# Mutating a minibinder against a Rhodospirillales Hint domain-containing protein

The site on this Hedgehog/Intein (Hint) domain-containing protein from Rhodospirillales poses a double chemical problem. A binder must cover a largely nonpolar helix face and the phenylalanines beside it, while offering hydrogen bonds to the backbone of a neighbouring strand. The structures and binding effects described here are model predictions, and experiments might show otherwise.

The target sequence: MTIEMLASHTLPPGVDQMHIDAGGHLRIGRGGGLVEFGFRFMDIPFTANTRQIQAGPIVQISGEIAPLPYSAEGIVVRRSAIAIIDASQELAHTRLAISKHKTILCVGKAPLTEPWTPVDLIAAAASVILEVRPFLQILAEILPSWPKPRTAD

The 94-residue starting minibinder: GKEEYLRIVREAYGDPDVFEFEYGGKEYIGFIVEPPELDFIILIHIAEDENPPDPNAPYFVMILIDGKIYNYYLPELTADTLREAVREAIRLYQ

Predicted structure:
């Protein structure tokens, strides 16, 4: 059996065939409404949700990376982090930002095509991450703190 | 499971970055790699489908290339079959 034959005959169920019930479990069947989910990359916990905007449905993501270093912790590190954040403004779907509480945030949006499946949600979140990954890698090398790994169990 | 998928991806493309995803209380895994046919990274998501359209092909592979999605069901998941799926996705992308 070849890979191409199987791919041409199969598609995952559409999102209108799935929903999250009140207990947080994925169900197949008629559902709807907004979807909220999470993912982790480089130990950063991200939250994401679907939204309807004028251009169509999107996935919106956000993650809190780390505090911006104070000048006392290293003026060069602080300036470097700000320069990386500023450079991220050129990205198409993602940007890094500094919150009012002096933390570095990652925010992004990706378009969805209706009907969408869990695979489409994964792909949307991944597209943001693939775009911003080089910036996160540099930040991880220079910042004095970083999100902690999730505890096993 | 996830450990076996990591081993297979590592054999096919070298050490990946790992992307962990949770939706509806269920966990999913993805791998970021740079295939030799491309000058940029892609994401490979792998799962064993409990109810596959073809019961003889339970391994679901989604390949994300520059915002485009390519989906495959495989009867067997190995470094060779993974490379075949990725190469086909790249052929279609180009």
């Amino acid at each position: 059996m070849t890979i191409e034959m199987l791919a041409s005959h199969t598609l995952p169920p559409g999102v209108d065939q799935m929903h999250i019930d009140a207990g947080g479990h994925l169900r197949i069947g008629r559902g709807g409404g907004l979807v909220e989910f999470g993912f982790r990359f480089m130990d950063i916990p991200f939250t994401a949700n679907t939204r309807q905007i004028q251009a169509g449905p999107i996935v919106q993501i956000s993650g809190e990376i780390a505090p911006l270093p104070y000048s006392a912790e290293g003026i060069v590190v602080r300036r470097s982090a700000i320069a990386i954040i500023d450079a991220s403004q050129e990205l198409a779907h993602t940007r890094l930002a500094i919150s009012k509480h002096k933390t570095i945030l990652c925010v992004g949006k990706a378009p969805l095509t209706e009907p969408w499946t869990p695979v489409d949600l994964i792909a949307a979140a991944a597209s943001v991450i693939l775009e911003v990954r080089p910036f996160l890698q540099i930040l991880a090398e220079i910042l004095p703190s970083w999100p902690k790994p999730r505890t096993a169990d | 499971g996830k450990e076996e998928y990591l081993r297979i991806v590592r054999e096919a493309y070298g050490d990946p970055d790992v992307f962990e995803f949770e939706y509806g209380g269920k966990e999913y895994i993805g791998f970021i790699v740079e295939p030799p046919e491309l000058d940029f990274i892609i994401l490979i998501h792998i799962a064993e489908d409990e109810n596959p359209p073809d019961p003889n092909a339970p391994y679901f592979v989604m390949i994300l290339i520059d915002g485009k999605i390519y989906n495959y069901y495989l009867p067997e998941l190995t470094a060779d079959t993974l490379r075949e799926a990725v190469r086909e996705a790249i052929r279609l992308y180009q």

At the outset, the binder's first strand pairs with the target backbone at Gly38 and Arg40, and its sheet lies across the target helix that runs from Pro118 past Arg133. Each mutant is made from the running best and compared with it.

1. L43W gives a far poorer predicted binder. Leu43, on the binder's third strand, rests against target Ala126, whereas the tryptophan mutant cannot be placed on the target with confidence. An alanine lets the opposing sheet come close, so there is probably too little room for an indole ring.

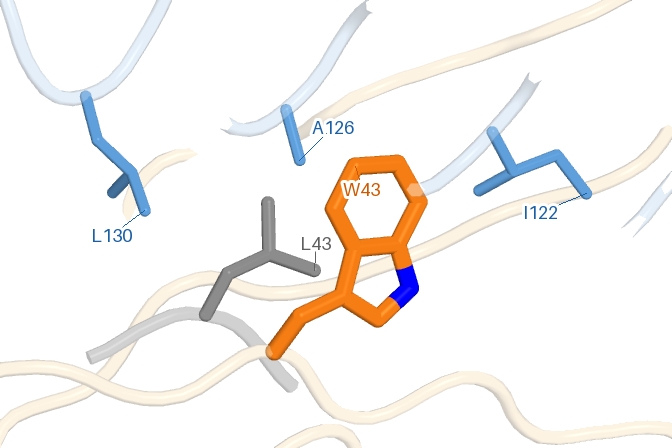
L43W near target Ile122, Ala126 and Leu130, with the old side chain in gray, the new one in orange and target residues in blue. Dashes in these pictures mark polar contacts in a single prediction; the description keeps to bonds found in a majority of the models.

2. E84V leaves predicted affinity about the same. Glu84, on the binder's second helix, touches target Ile3; valine has no consistent partner, and the binder shifts position. This peripheral contact seems to matter little, and the starting design remains the running best.

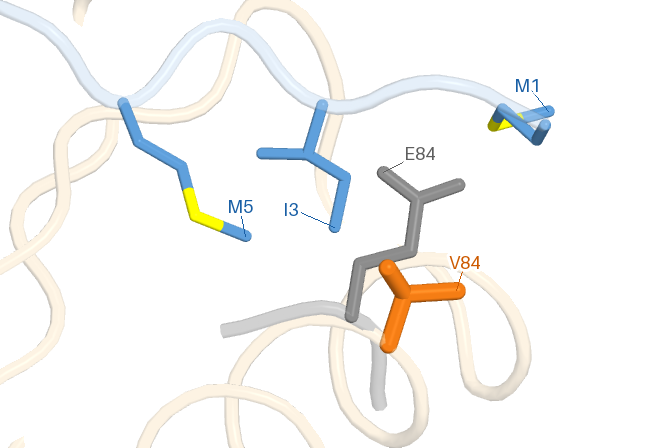
E84V with target Met1, Ile3 and Met5.

3. P53D is predicted to weaken binding. Pro53 lies in a binder loop without lasting target contact, and the mutant's docking is uncertain. The contacts do not explain this result, although proline may help hold the loop's shape.

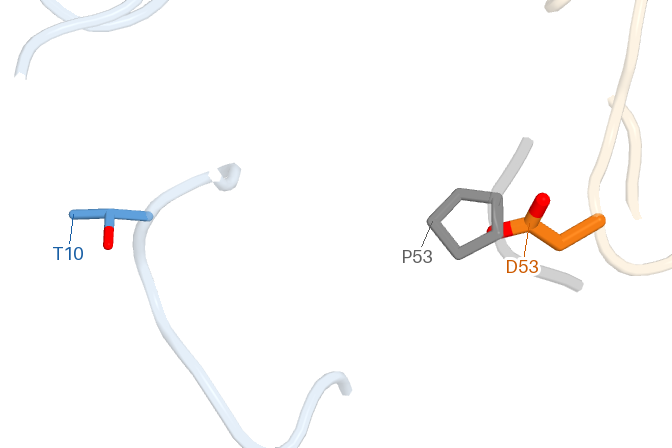
P53D shown with target Thr10.

4. With E88W, the modelled interface deteriorates. Glu88, on the binder's second helix, has no regular partner on the target, and tryptophan yields no reliable complex. With no direct contact to lose here, the cause is unclear.

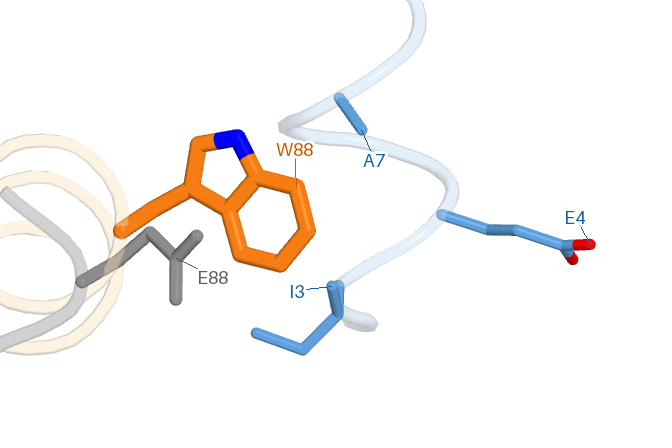
E88W with target Ile3, Glu4 and Ala7.

5. Predicted affinity is lower for F19W. Phe19 reaches from the binder's first strand into a nonpolar pocket formed by target Phe39, Phe41, Ala125, Ala126 and Ile129. With tryptophan, no convincing binding mode emerges. The side chain is still aromatic, so its extra bulk is the likely difficulty.

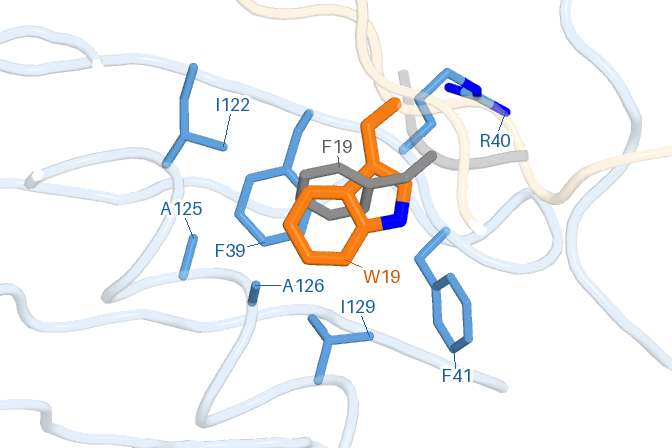
F19W among target Phe39, Phe41, Ala125, Ala126 and Ile129.

6. M62I makes a poorer predicted binder. Met62, on the binder's fourth strand, covers target Val119 and Ala123, while the isoleucine mutant has no well-defined placement. Both residues are hydrophobic, which suggests that methionine's reach and unbranched shape suit this stretch of helix.

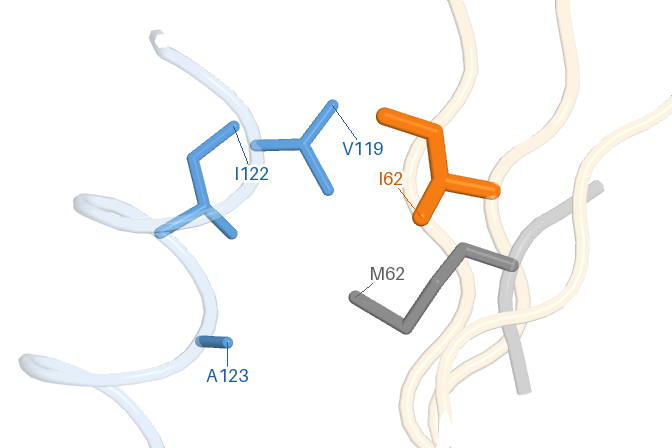
M62I opposite target Val119, Ile122 and Ala123.

7. With L64V, predicted binding is much weaker. Leu64, also on the binder's fourth strand, spans target Ala123, Ala126 and Leu130. Valine leaves the docking unresolved; being one carbon shorter, it plausibly cannot bridge these successive helical turns.

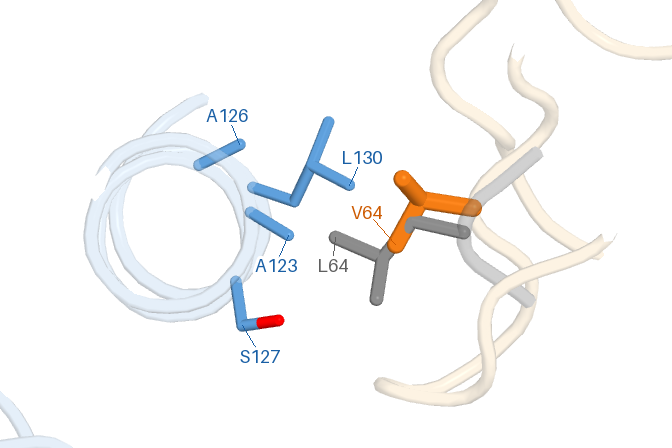
L64V facing target Ala123, Ala126, Ser127 and Leu130.

8. F19M gives a far better predicted binder and becomes the running best. Binder Met19 keeps the contacts with target Phe39, Phe41, Ala126 and Ile129 but drops Ala125, and binder Phe21 loses touch with target Leu121. The gain therefore does not come from new partners. A flexible thioether chain may simply fit between strand and helix more comfortably than a rigid ring.

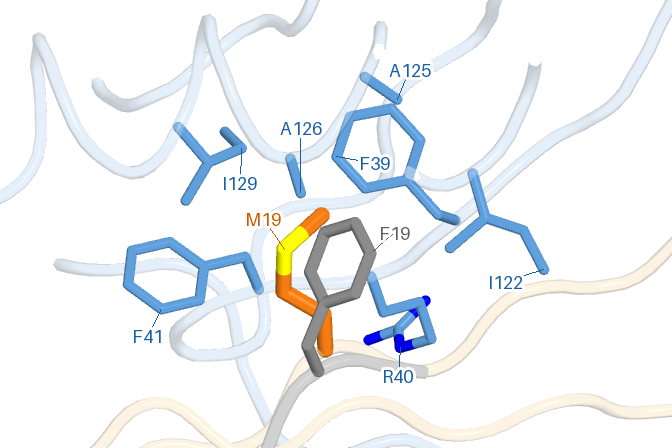
F19M among target Phe39, Phe41, Ala125, Ala126 and Ile129.

9. E20K, added to the Met19 design, is predicted to weaken binding. Glu20, on the binder's first strand, pairs backbone to backbone with target Arg40. In the shifted complex, Lys20 instead hydrogen-bonds through its backbone to target Ile3 and Met5 and touches Thr2, while binder Leu64 loses target Leu130. The charge reversal may disfavor lying beside an arginine, even though the original bond involves only main-chain atoms.

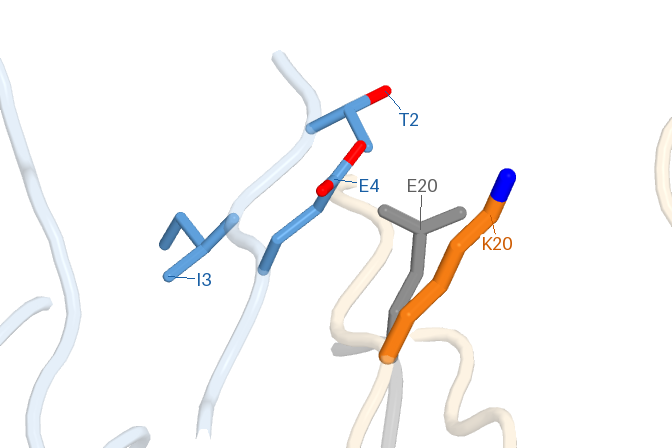
E20K with target Thr2, Ile3 and Glu4, the old binder superimposed on the new pose.

10. The modelled interface deteriorates with F21V. Phe21, on the binder's first strand, contacts target Phe39 and Ile122; valine keeps both and adds Phe37. However, the binder moves: its Met19 trades target Phe41 for Ala125, and its Leu64 parts from target Leu130. The larger ring perhaps sets how the whole sheet sits, and Phe21 is retained.

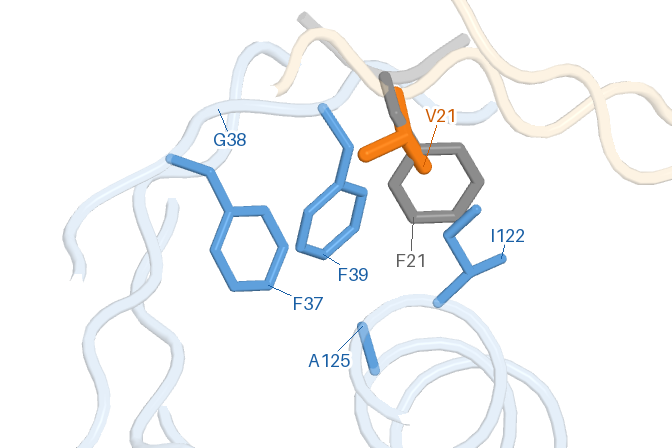
F21V beside target Phe37, Phe39 and Ile122.

11. For N71L, predicted affinity is much lower. Asn71, on the binder's fifth strand, only grazes target Met5, Leu6 and Val119, and the leucine mutant finds no dependable orientation. Such faint contacts do not account for so large a loss.

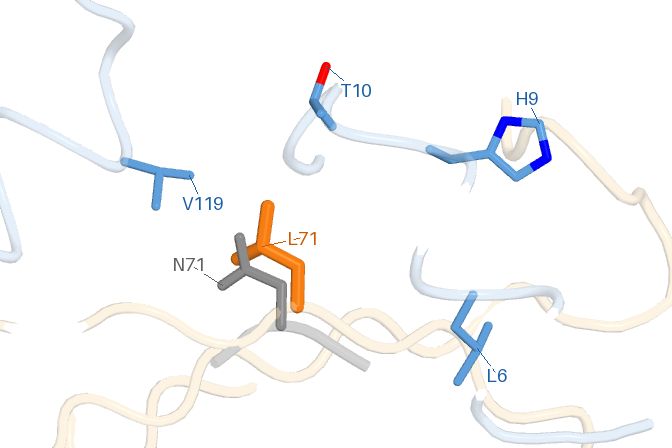
N71L with target Leu6, His9, Thr10 and Val119.

12. I69W is predicted to weaken binding greatly. Ile69, on the binder's fifth strand, sits against target Ala123, and with tryptophan the arrangement of the complex becomes uncertain. As at binder position 43, a bulky ring facing an alanine probably holds the sheet away from the helix.

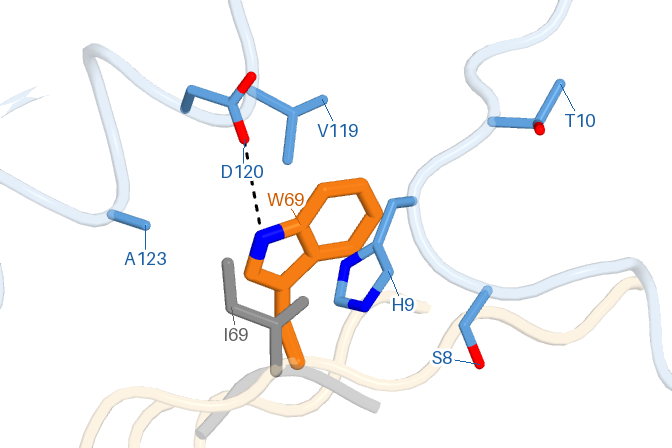
I69W with target His9, Val119, Asp120 and Ala123.

13. I69T is predicted to strengthen binding, and it joins F19M in the running best. Where binder Ile69 presses against target Ala123, threonine only brushes it. A smaller, more polar residue may ease crowding at the interface edge, though no new hydrogen bond to the target appears.

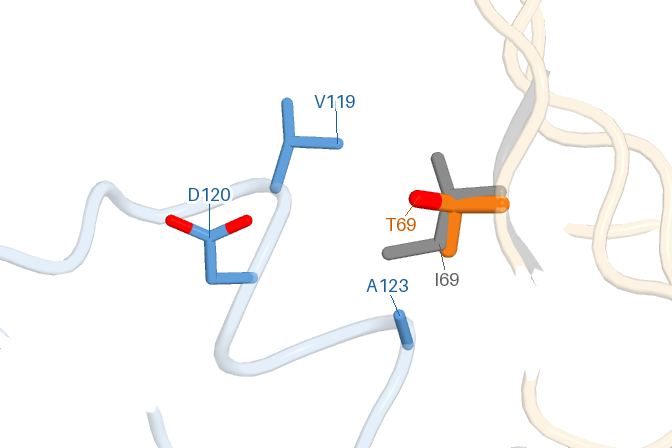
I69T with target Val119, Asp120 and Ala123.

14. With Y23I, the modelled interface improves greatly, and the mutation is carried forward. Tyr23, on the binder's first strand, contacts target Val35, Phe37, Pro118 and Leu121. Isoleucine gives up Val35, keeps the others and adds target Ile122, which binder His45 also picks up. The compact aliphatic side chain seems to let the sheet settle against the start of the helix.

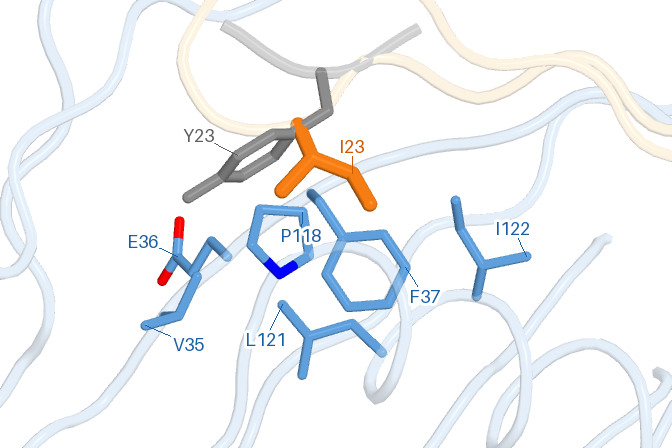
Y23I among target Val35, Phe37, Pro118, Leu121 and Ile122.

15. E20Q leaves predicted binding essentially unchanged, so the running best keeps Glu20. The binder shifts, but its Gln20 preserves the backbone hydrogen bond to target Arg40. Taken with the lysine mutant, this suggests that the negative charge is dispensable provided the strand pairing survives.

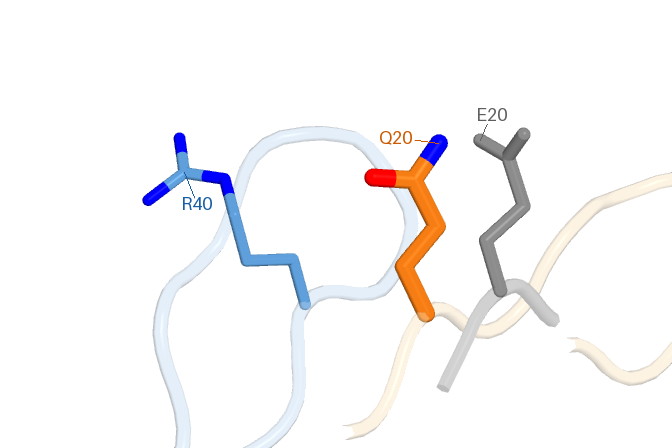
E20Q beside target Arg40.

The best design overall carries F19M, Y23I and I69T. It is a far better predicted binder than the start, and its interface is modelled with confidence.

Its sequence: GKEEYLRIVREAYGDPDVMEFEIGGKEYIGFIVEPPELDFIILIHIAEDENPPDPNAPYFVMILIDGKTYNYYLPELTADTLREAVREAIRLYQ

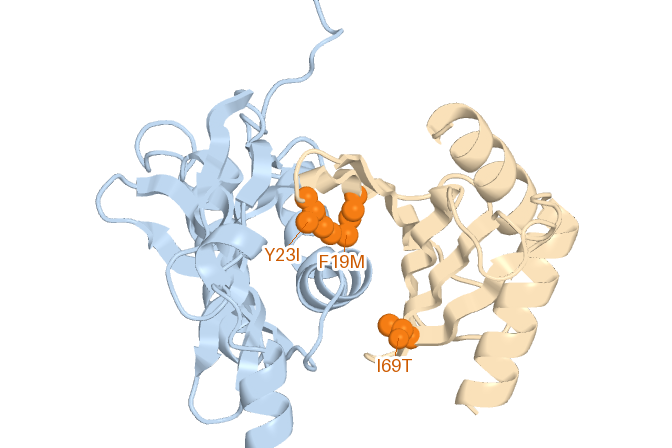
The whole final complex, with the target in pale blue, the binder in pale orange and the side chains that differ from the start as orange spheres.

Against this target, the predictions favor a sheet with a paired edge strand and a closely fitted nonpolar face. Binder positions 20 and 22 supply backbone hydrogen bonds to target Arg40 and Gly38, with glutamate or glutamine serving about equally at 20. Along that strand, the preferred side chains are flexible methionine at 19, phenylalanine at 21 and compact isoleucine at 23, all lying between the target's phenylalanines and its helix.

Across the sheet, binder Leu43, Met62 and Leu64 together cover target Val119, Ala123, Ala126 and Leu130, and a small threonine is favored at binder position 69. Binder Tyr28, Ile32, Ile41, His45 and Phe60 extend the packing, and binder Asp17 forms a salt bridge with target Arg133, though no mutant tests these positions.

The predictions argue against tryptophan at binder positions 19, 43 and 69, shorter beta-branched residues at 21, 62 and 64, and lysine at 20. They also favor keeping binder Pro53, Asn71 and Glu88 over the replacements tried, even though these residues make little or no contact with the target.